Our target was an anti-sigma factor antagonist from Spirochaetota, or possibly one domain of it.

The target's sequence: MQIATYEKEGTLIINIIGEVDLYNAPKIKEVINDTIKKNFTKFIINMNEVTYIDSTGIGSLIFARQTILAAKGSLRLINIKDSVKKIFELTKLNNFFTIYNSESEAIASFSK

The site was a mostly helical surface, bordered by loops, that mixed hydrophobic side chains with small polar and charged ones. Against it lay the first and third helices of a 63-residue minibinder.

The starting binder: SDIEADVEAFVKAIKAAYGDRPKEKLERLVEKLKKKVAEAGSEEERKEAFRDFFEELLEVLEQ

Co-folded model of the target and the binder:
């Protein structure tokens, strides 16, 4: 798993690449904790290149959501597809997170 | 640990979404996972425990 971050229009975009499981879920939590300390309040996690996710990976996304909310920020997920989309639908997490099909839609959502 | 807390957060979200029907089965799966993790003598056994838990959990939700 690899994580790449960049900033666009005051929003932190977090690109996750590969499988999200017990070995790499802590890296997601570390990125969230570090960036909240830098006063970011708008977050996008890009799932386009996530090929697999399990309970520990999903737990790290729930941690991210709750941590960002506690800091009065906002989180969006984007580009959930294939088997990961099926897992989100089966677990009903598609109703728990705010999800868009593109980065531009997610960025636009912060102006509403 | 933090990993077990992440799993419990995940299960809590599912229970909130599904209501009572899968609750007892999900709780049994979490307890089974905790026992397997506590008894694991290798990292491979630990990985297998989390994989088995997730597969069984998805089967419960597909009911």
């Amino acid at each position: 798993m690899q994580i790449a971050t960049y900033e666009k229009e005051g929003t932190l975009i977090i690109n996750i690449i590969g499988e999200v499981d017990l070995y790499n879920a802590p890296k997601i939590k570390e990125v969230i904790n570090d960036t909240i300390k830098k006063n970011f309040t708008k977050f996008i996690i890009n799932m386009n290149e996530v090929t697999y996710i399990d309970s520990t990976g999903i737990g790290s996304l729930i941690f991210a959501r709750q941590t960002i909310l506690a800091a009065k920020g906002s989180l969006r997920l984007i580009n959930i597809k294939d088997s990961v989309k099926k897992i989100f639908e089966l677990t009903k997490l598609n109703n728990f997170f705010t999800i868009y099909n593109s980065e531009s839609e997610a960025i636009a959502s912060f102006s509403k | 640990s933090d990993i077990e807390a992440d799993v419990e957060a995940f299960v809590k979200a599912i229970k909130a979404a599904y209501g009572d029907r899968p609750k007892e089965k999900l709780e049994r799966l979490v307890e089974k996972l905790k026992k397997k993790v506590a008894e694991a003598g290798s990292e491979e056994e630990r990985k297998e425990a989390f994989r088995d838990f997730f597969e069984e959990l998805l089967e419960v939700l597909e009911q």

Nothing here was measured at the bench; the structures and every effect on binding came from a model. Each variant was built on the best design so far, the current lead, and compared with it.

We begin with A17V, in the binder's first helix, where alanine rested against the target's K92. The variant's predicted binding underperformed the current lead. Valine touched the same lysine, while the binder's I3 lost contact with the target's T56. The extra bulk found no new partner, and valine's lower helix propensity may have cost something.

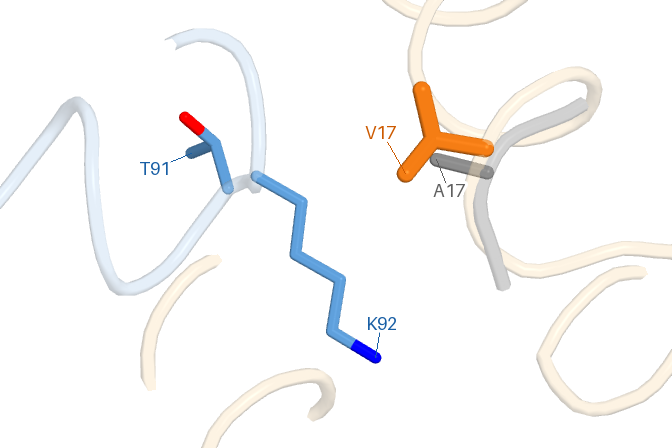
A17V beside the target's T91 and K92, with the old side chain gray, the new one orange and target residues blue. The close-ups each come from a single predicted structure, whose polar contacts are dashed; some don't hold up in repeat predictions, and the text doesn't count them.

The next variant combined A17Q, E43L and F54D. In the third helix, E43 grazed the target's L22 and Y23, and F54 lay against its I53, D54, S55, I58 and I87. This variant was predicted to bind less strongly than the current lead. Glutamine kept the contact with the target's K92, and leucine packed against its Y23. The new aspartate hydrogen-bonded to the target's S55 but sat near the like charge of the target's own D54. Giving up the ring was a plausible cost, though the edits were not separated here.

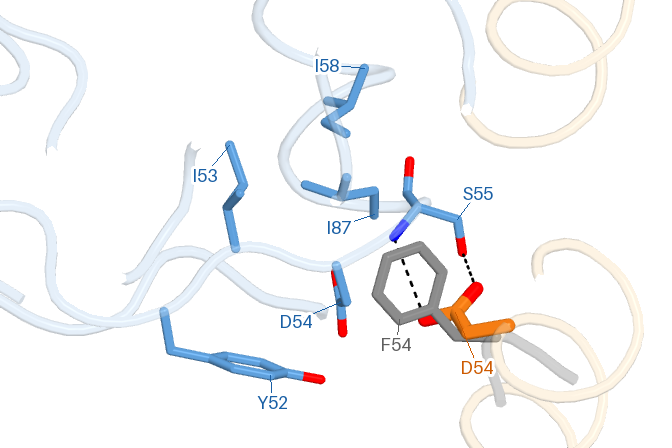
F54D among the target's Y52, I53, D54, S55, I58 and I87.

I14H changed a first-helix isoleucine that leaned on the target's T91. Carrying it, the binder was predicted to bind far worse than the current lead. The model could not place the complex reliably, so I can only suggest that a polar ring fitted poorly where an aliphatic side chain had been.

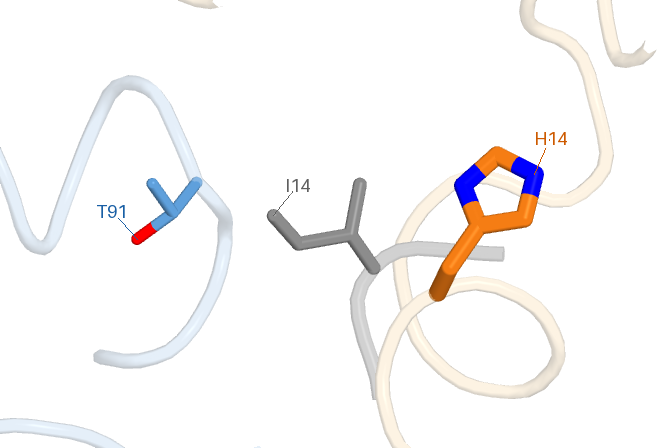
I14H near the target's T91, with the variant overlaid on the earlier design's pose.

I3A shortened a residue near the start of the first helix that packed against the target's L22 and T56. The model anticipated stronger binding, and this became the current lead. Alanine only brushed those residues, but the binder's D6 now reached the target's T56. A smaller side chain may have let the helix settle more comfortably.

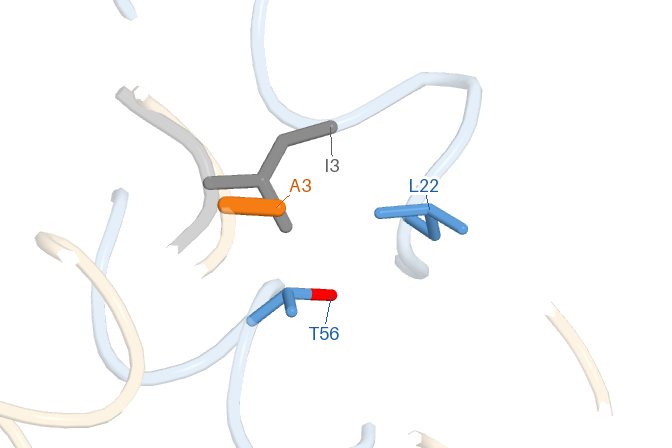
I3A beside the target's L22 and T56.

Then came D6Y, F10L and K47F together. D6 formed a salt bridge with the target's K29 and touched its T56 and G59; F10 lay against its S55, I58, T91 and L93; and K47, in the third helix, met its Y23. Predicted binding fell far short of the current lead. No dependable binding arrangement emerged, and blame could not be assigned to any one edit.

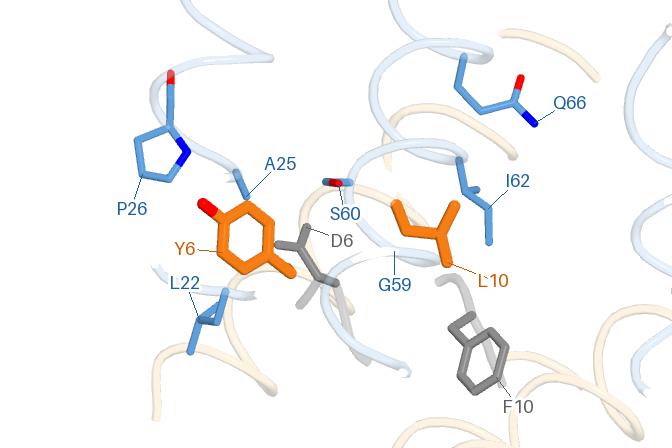
D6Y and F10L with the target's L22, A25, P26, G59, S60, I62 and Q66.

Another variant carried A3I, D6Q and K47L, restoring isoleucine beside the target's L22 and T56 and replacing the partners of its K29 and Y23. In the model, it bound far less strongly than the current lead. Its placement was uncertain. Undoing the helpful alanine probably contributed, but the other edits may have too.

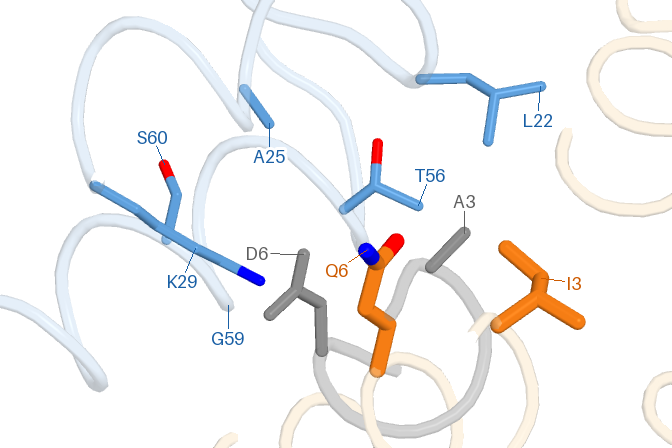
D6Q and A3I overlaid on the earlier design's pose, with the target's L22, A25, K29, T56, G59 and S60.

V7A trimmed a first-helix valine that lightly touched the target's S55 and T56. With alanine there, the binder was computed to bind far worse than the current lead. A faint contact with the target's S55 remained. So small a change in contacts did not explain the drop; perhaps valine supported the binder's own helix packing.

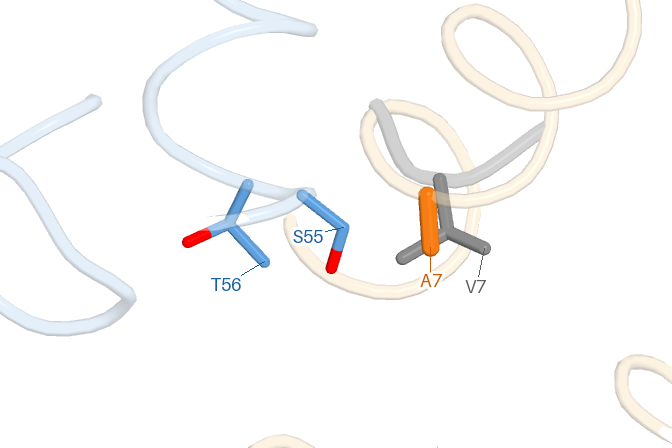
V7A beside the target's S55 and T56.

A17V returned, now on the lead carrying I3A, again replacing the alanine against the target's K92. Expected binding was on par with the current lead, which was kept. Valine simply retained that contact. In neither background did the larger side chain offer a predicted gain.

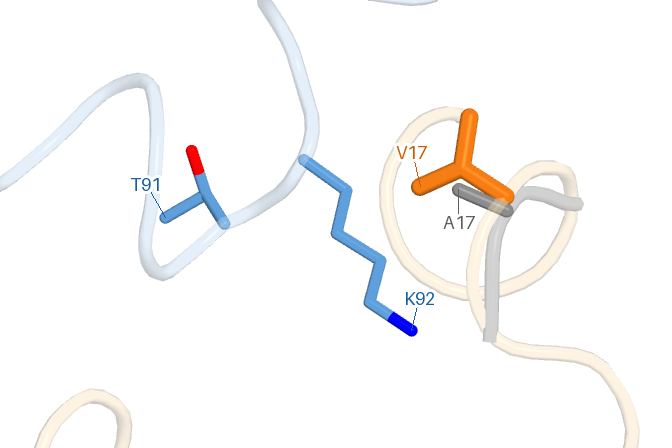
A17V with the target's T91 and K92.

F10Y, L58E and L61I came as a set. F10 contacted the target's S55, I58, T91 and L93; in the third helix, L58 touched its L90, and L61 its L90 and T91. The variant's modelled binding greatly underperformed the current lead, and no trustworthy pose was found. A hydroxyl and a charge introduced against largely hydrophobic surface were both plausible liabilities, though neither was isolated.

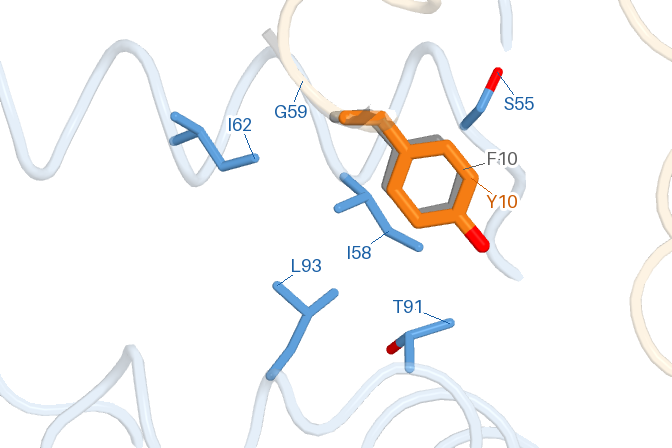
F10Y among the target's S55, I58, G59, I62, T91 and L93.

F54D was then made alone, removing the ring that lay against the target's I53, D54, S55 and I87. Binding was predicted to be far weaker than the current lead's. Aspartate again hydrogen-bonded to the target's S55, backbone included, and again approached the target's D54. The binder's L58 also lost the target's L90. Those hydrogen bonds apparently could not pay for lost hydrophobic packing and charge repulsion.

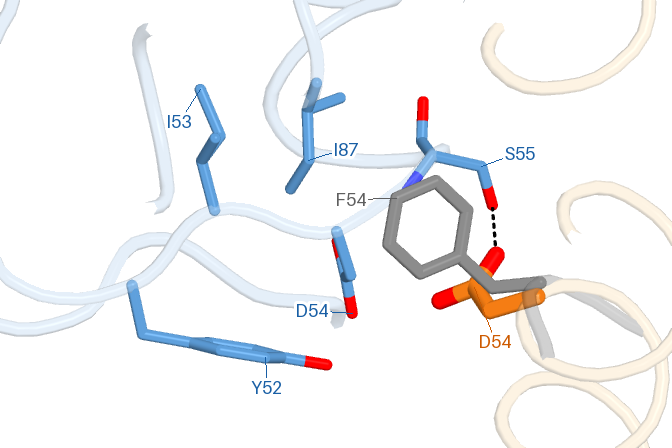
F54D with the target's Y52, I53, D54, S55 and I87.

D6L replaced the aspartate that paired with the target's K29 and touched its T56 and G59. Carrying leucine, the binder was predicted to bind much like the current lead, which stayed. The salt bridge disappeared, but leucine spread across the target's A25, P26, T56, G59, S60 and F63, and the binder's A9 also reached F63. Broader packing seemed to offset the lost charge pair.

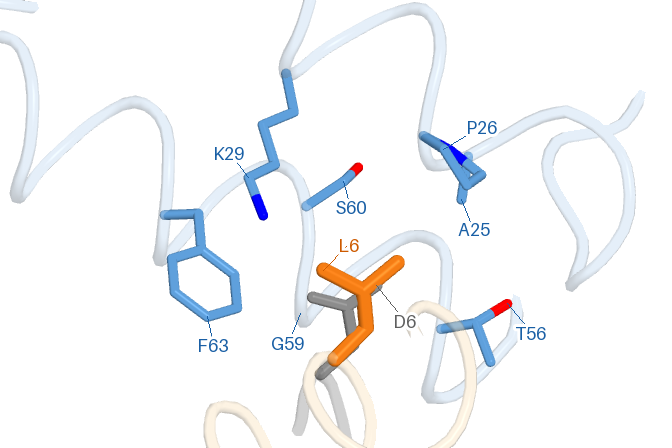
D6L among the target's A25, P26, K29, T56, G59, S60 and F63.

F10E exchanged the ring against the target's S55, I58, T91 and L93 for a carboxylate. The model pointed to far weaker binding than the current lead's and could not settle on a complex. Burying a charge beside isoleucine and leucine is costly, which made that a likely explanation.

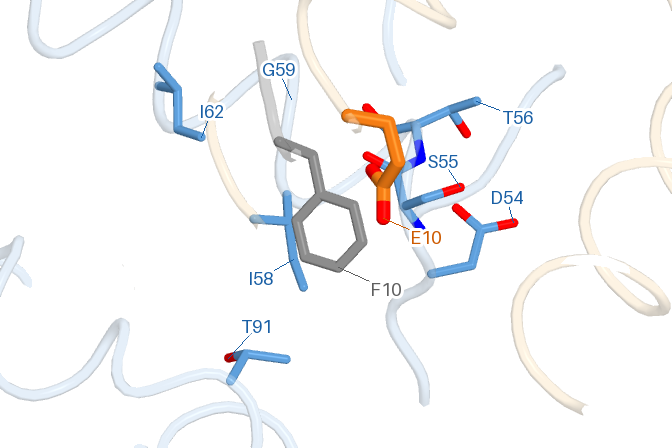
F10E overlaid on the earlier design's pose, with the target's D54, S55, T56, I58, G59, I62 and T91.

A3M lengthened the alanine that just brushed the target's L22 and T56. Its predicted binding trailed the current lead by a wide margin, with no reliable pose. Alanine had now outdone both isoleucine and methionine, suggesting that there was little room here.

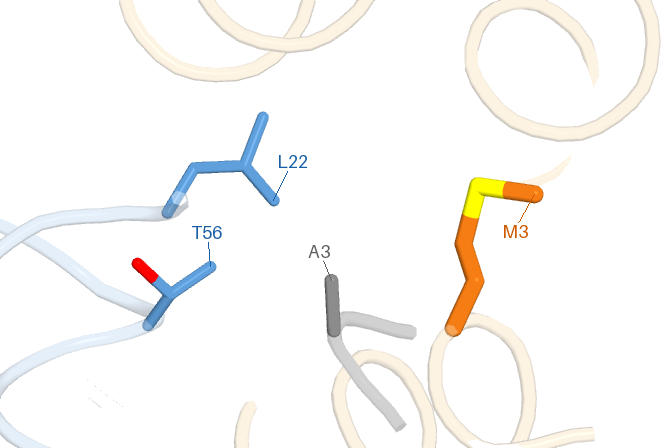
A3M overlaid on the earlier design's pose, beside the target's L22 and T56.

Next were A9M, F54H and L58F. A9, in the first helix, grazed the target's I62; F54 covered its I53, D54, S55 and I87; and L58 met its L90. This variant was computed to bind far less strongly than the current lead. Methionine reached the target's I62, F63 and Q66, and the new phenylalanine its I87, L90 and T91. Histidine touched the target's D54 and hydrogen-bonded to its S55, but left its isoleucines. That echoed F54D, although any of the edits could have been responsible.

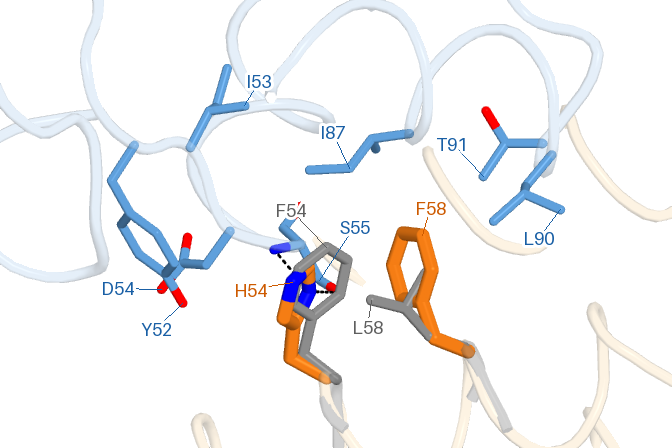
F54H and L58F with the target's Y52, I53, D54, S55, I87, L90 and T91.

Y18W enlarged a first-helix tyrosine that hydrogen-bonded to the backbone of the target's L90 and packed against its T91 and K92. With tryptophan, the binder was predicted to bind far worse than the current lead. The new ring made no lasting contact with the target, and a new salt bridge from the binder's K47 to the target's D21 did not compensate. Tryptophan was probably ill-shaped to reach that backbone.

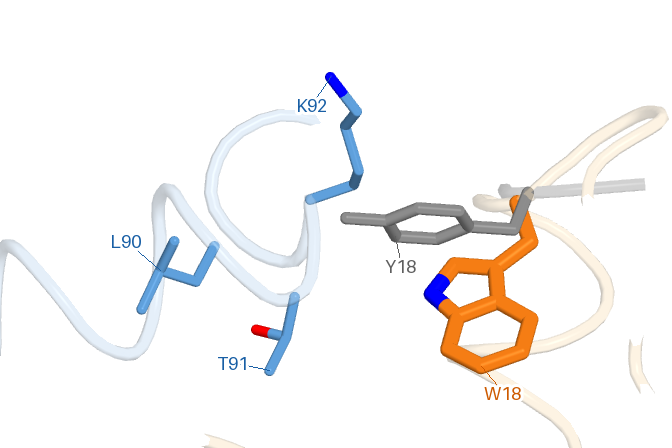
Y18W near the target's L90, T91 and K92.

I14V, Y18N and E43R arrived together. I14 touched the target's T91, Y18 engaged the stretch from its L90 to K92, and E43 made a backbone hydrogen bond with its Y23. The variant was expected to show stronger binding, and it became the current lead. Valine kept the T91 contact, while asparagine hydrogen-bonded to the target's T91 backbone and touched its K92. Arginine kept the hydrogen bond with the target's Y23 and also packed against it. Elsewhere, the binder's R46 met the target's L22 and its K47 paired with the target's D21, though its F54 left the target's I53. Positive charge plausibly suited the neighborhood of D21, but the credit belonged to the set.

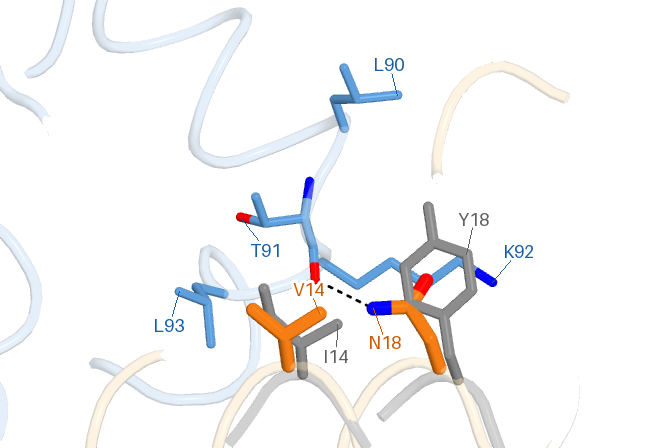
Y18N and I14V with the target's L90, T91, K92 and L93.

A9M, F53W and L58F enlarged residues that, respectively, grazed the target's I62, rested on its S55 and touched its L90. Predicted binding greatly underperformed the current lead. Methionine reached the target's I62 and F63 and phenylalanine stayed on its L90, but tryptophan held no consistent contact. The binder shifted, bringing its R21 near the like-charged target K92. Its R43 gained salt bridges to the target's E19 and D21, while its K47 lost D21 and its F10 lost the target's T91. The combined bulk may have displaced the helices.

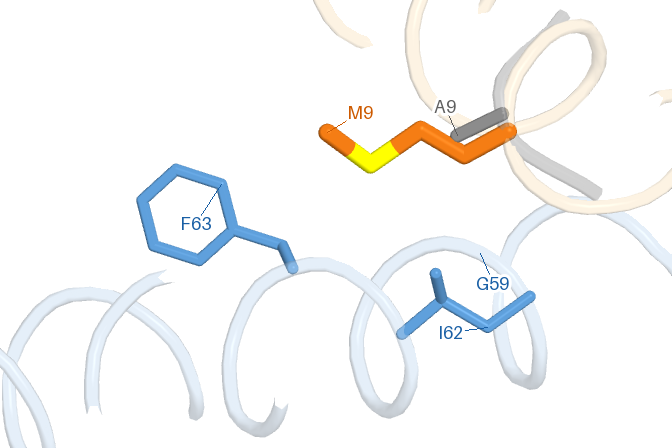
A9M beside the target's G59, I62 and F63.

The best design therefore carried I3A, I14V, Y18N and E43R. It was predicted to bind far better than the starting binder, with a confidently modelled interface.

Its sequence: SDAEADVEAFVKAVKAANGDRPKEKLERLVEKLKKKVAEAGSREERKEAFRDFFEELLEVLEQ

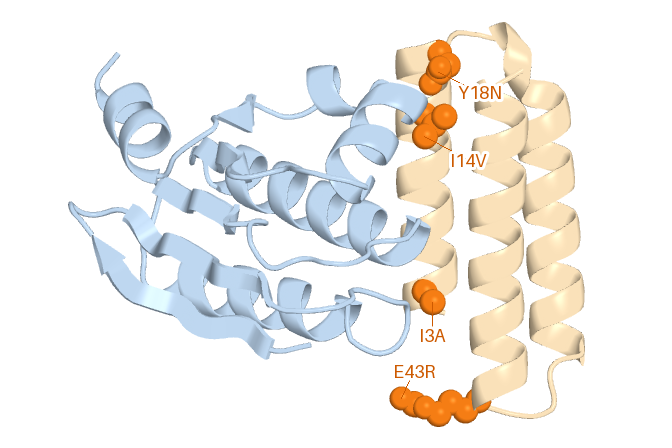
The whole final complex, with the target pale blue, the binder pale orange and side chains that differ from the start as orange spheres.

So what did this target want? The predictions favored a hydrophobic center, with the binder's F10 against the target's I58, T91 and L93, and its F54 against the target's S55, I58 and I87. Around these, the binder's F50 covered the target's L22 and T56, its F53 met S55, and its L58 and L61 covered L90, though none of these was tested alone.

At the edges, the predictions favored alanine at binder position 3 and valine at 7, with nothing gained by going from alanine to valine at 17. Position 6 accepted either aspartate, pairing with the target's K29, or leucine, packing nearby. A modest aliphatic residue at 14, a side chain at 18 able to hydrogen-bond to the target's backbone, and arginine at 43 were favored as a group, with the binder's K47 facing the target's D21. They argued against acidic residues at 10 or 54, bulk at 3, histidine at 14 and tryptophan at 18, and against assuming that extra contacts would make up for a disturbed center.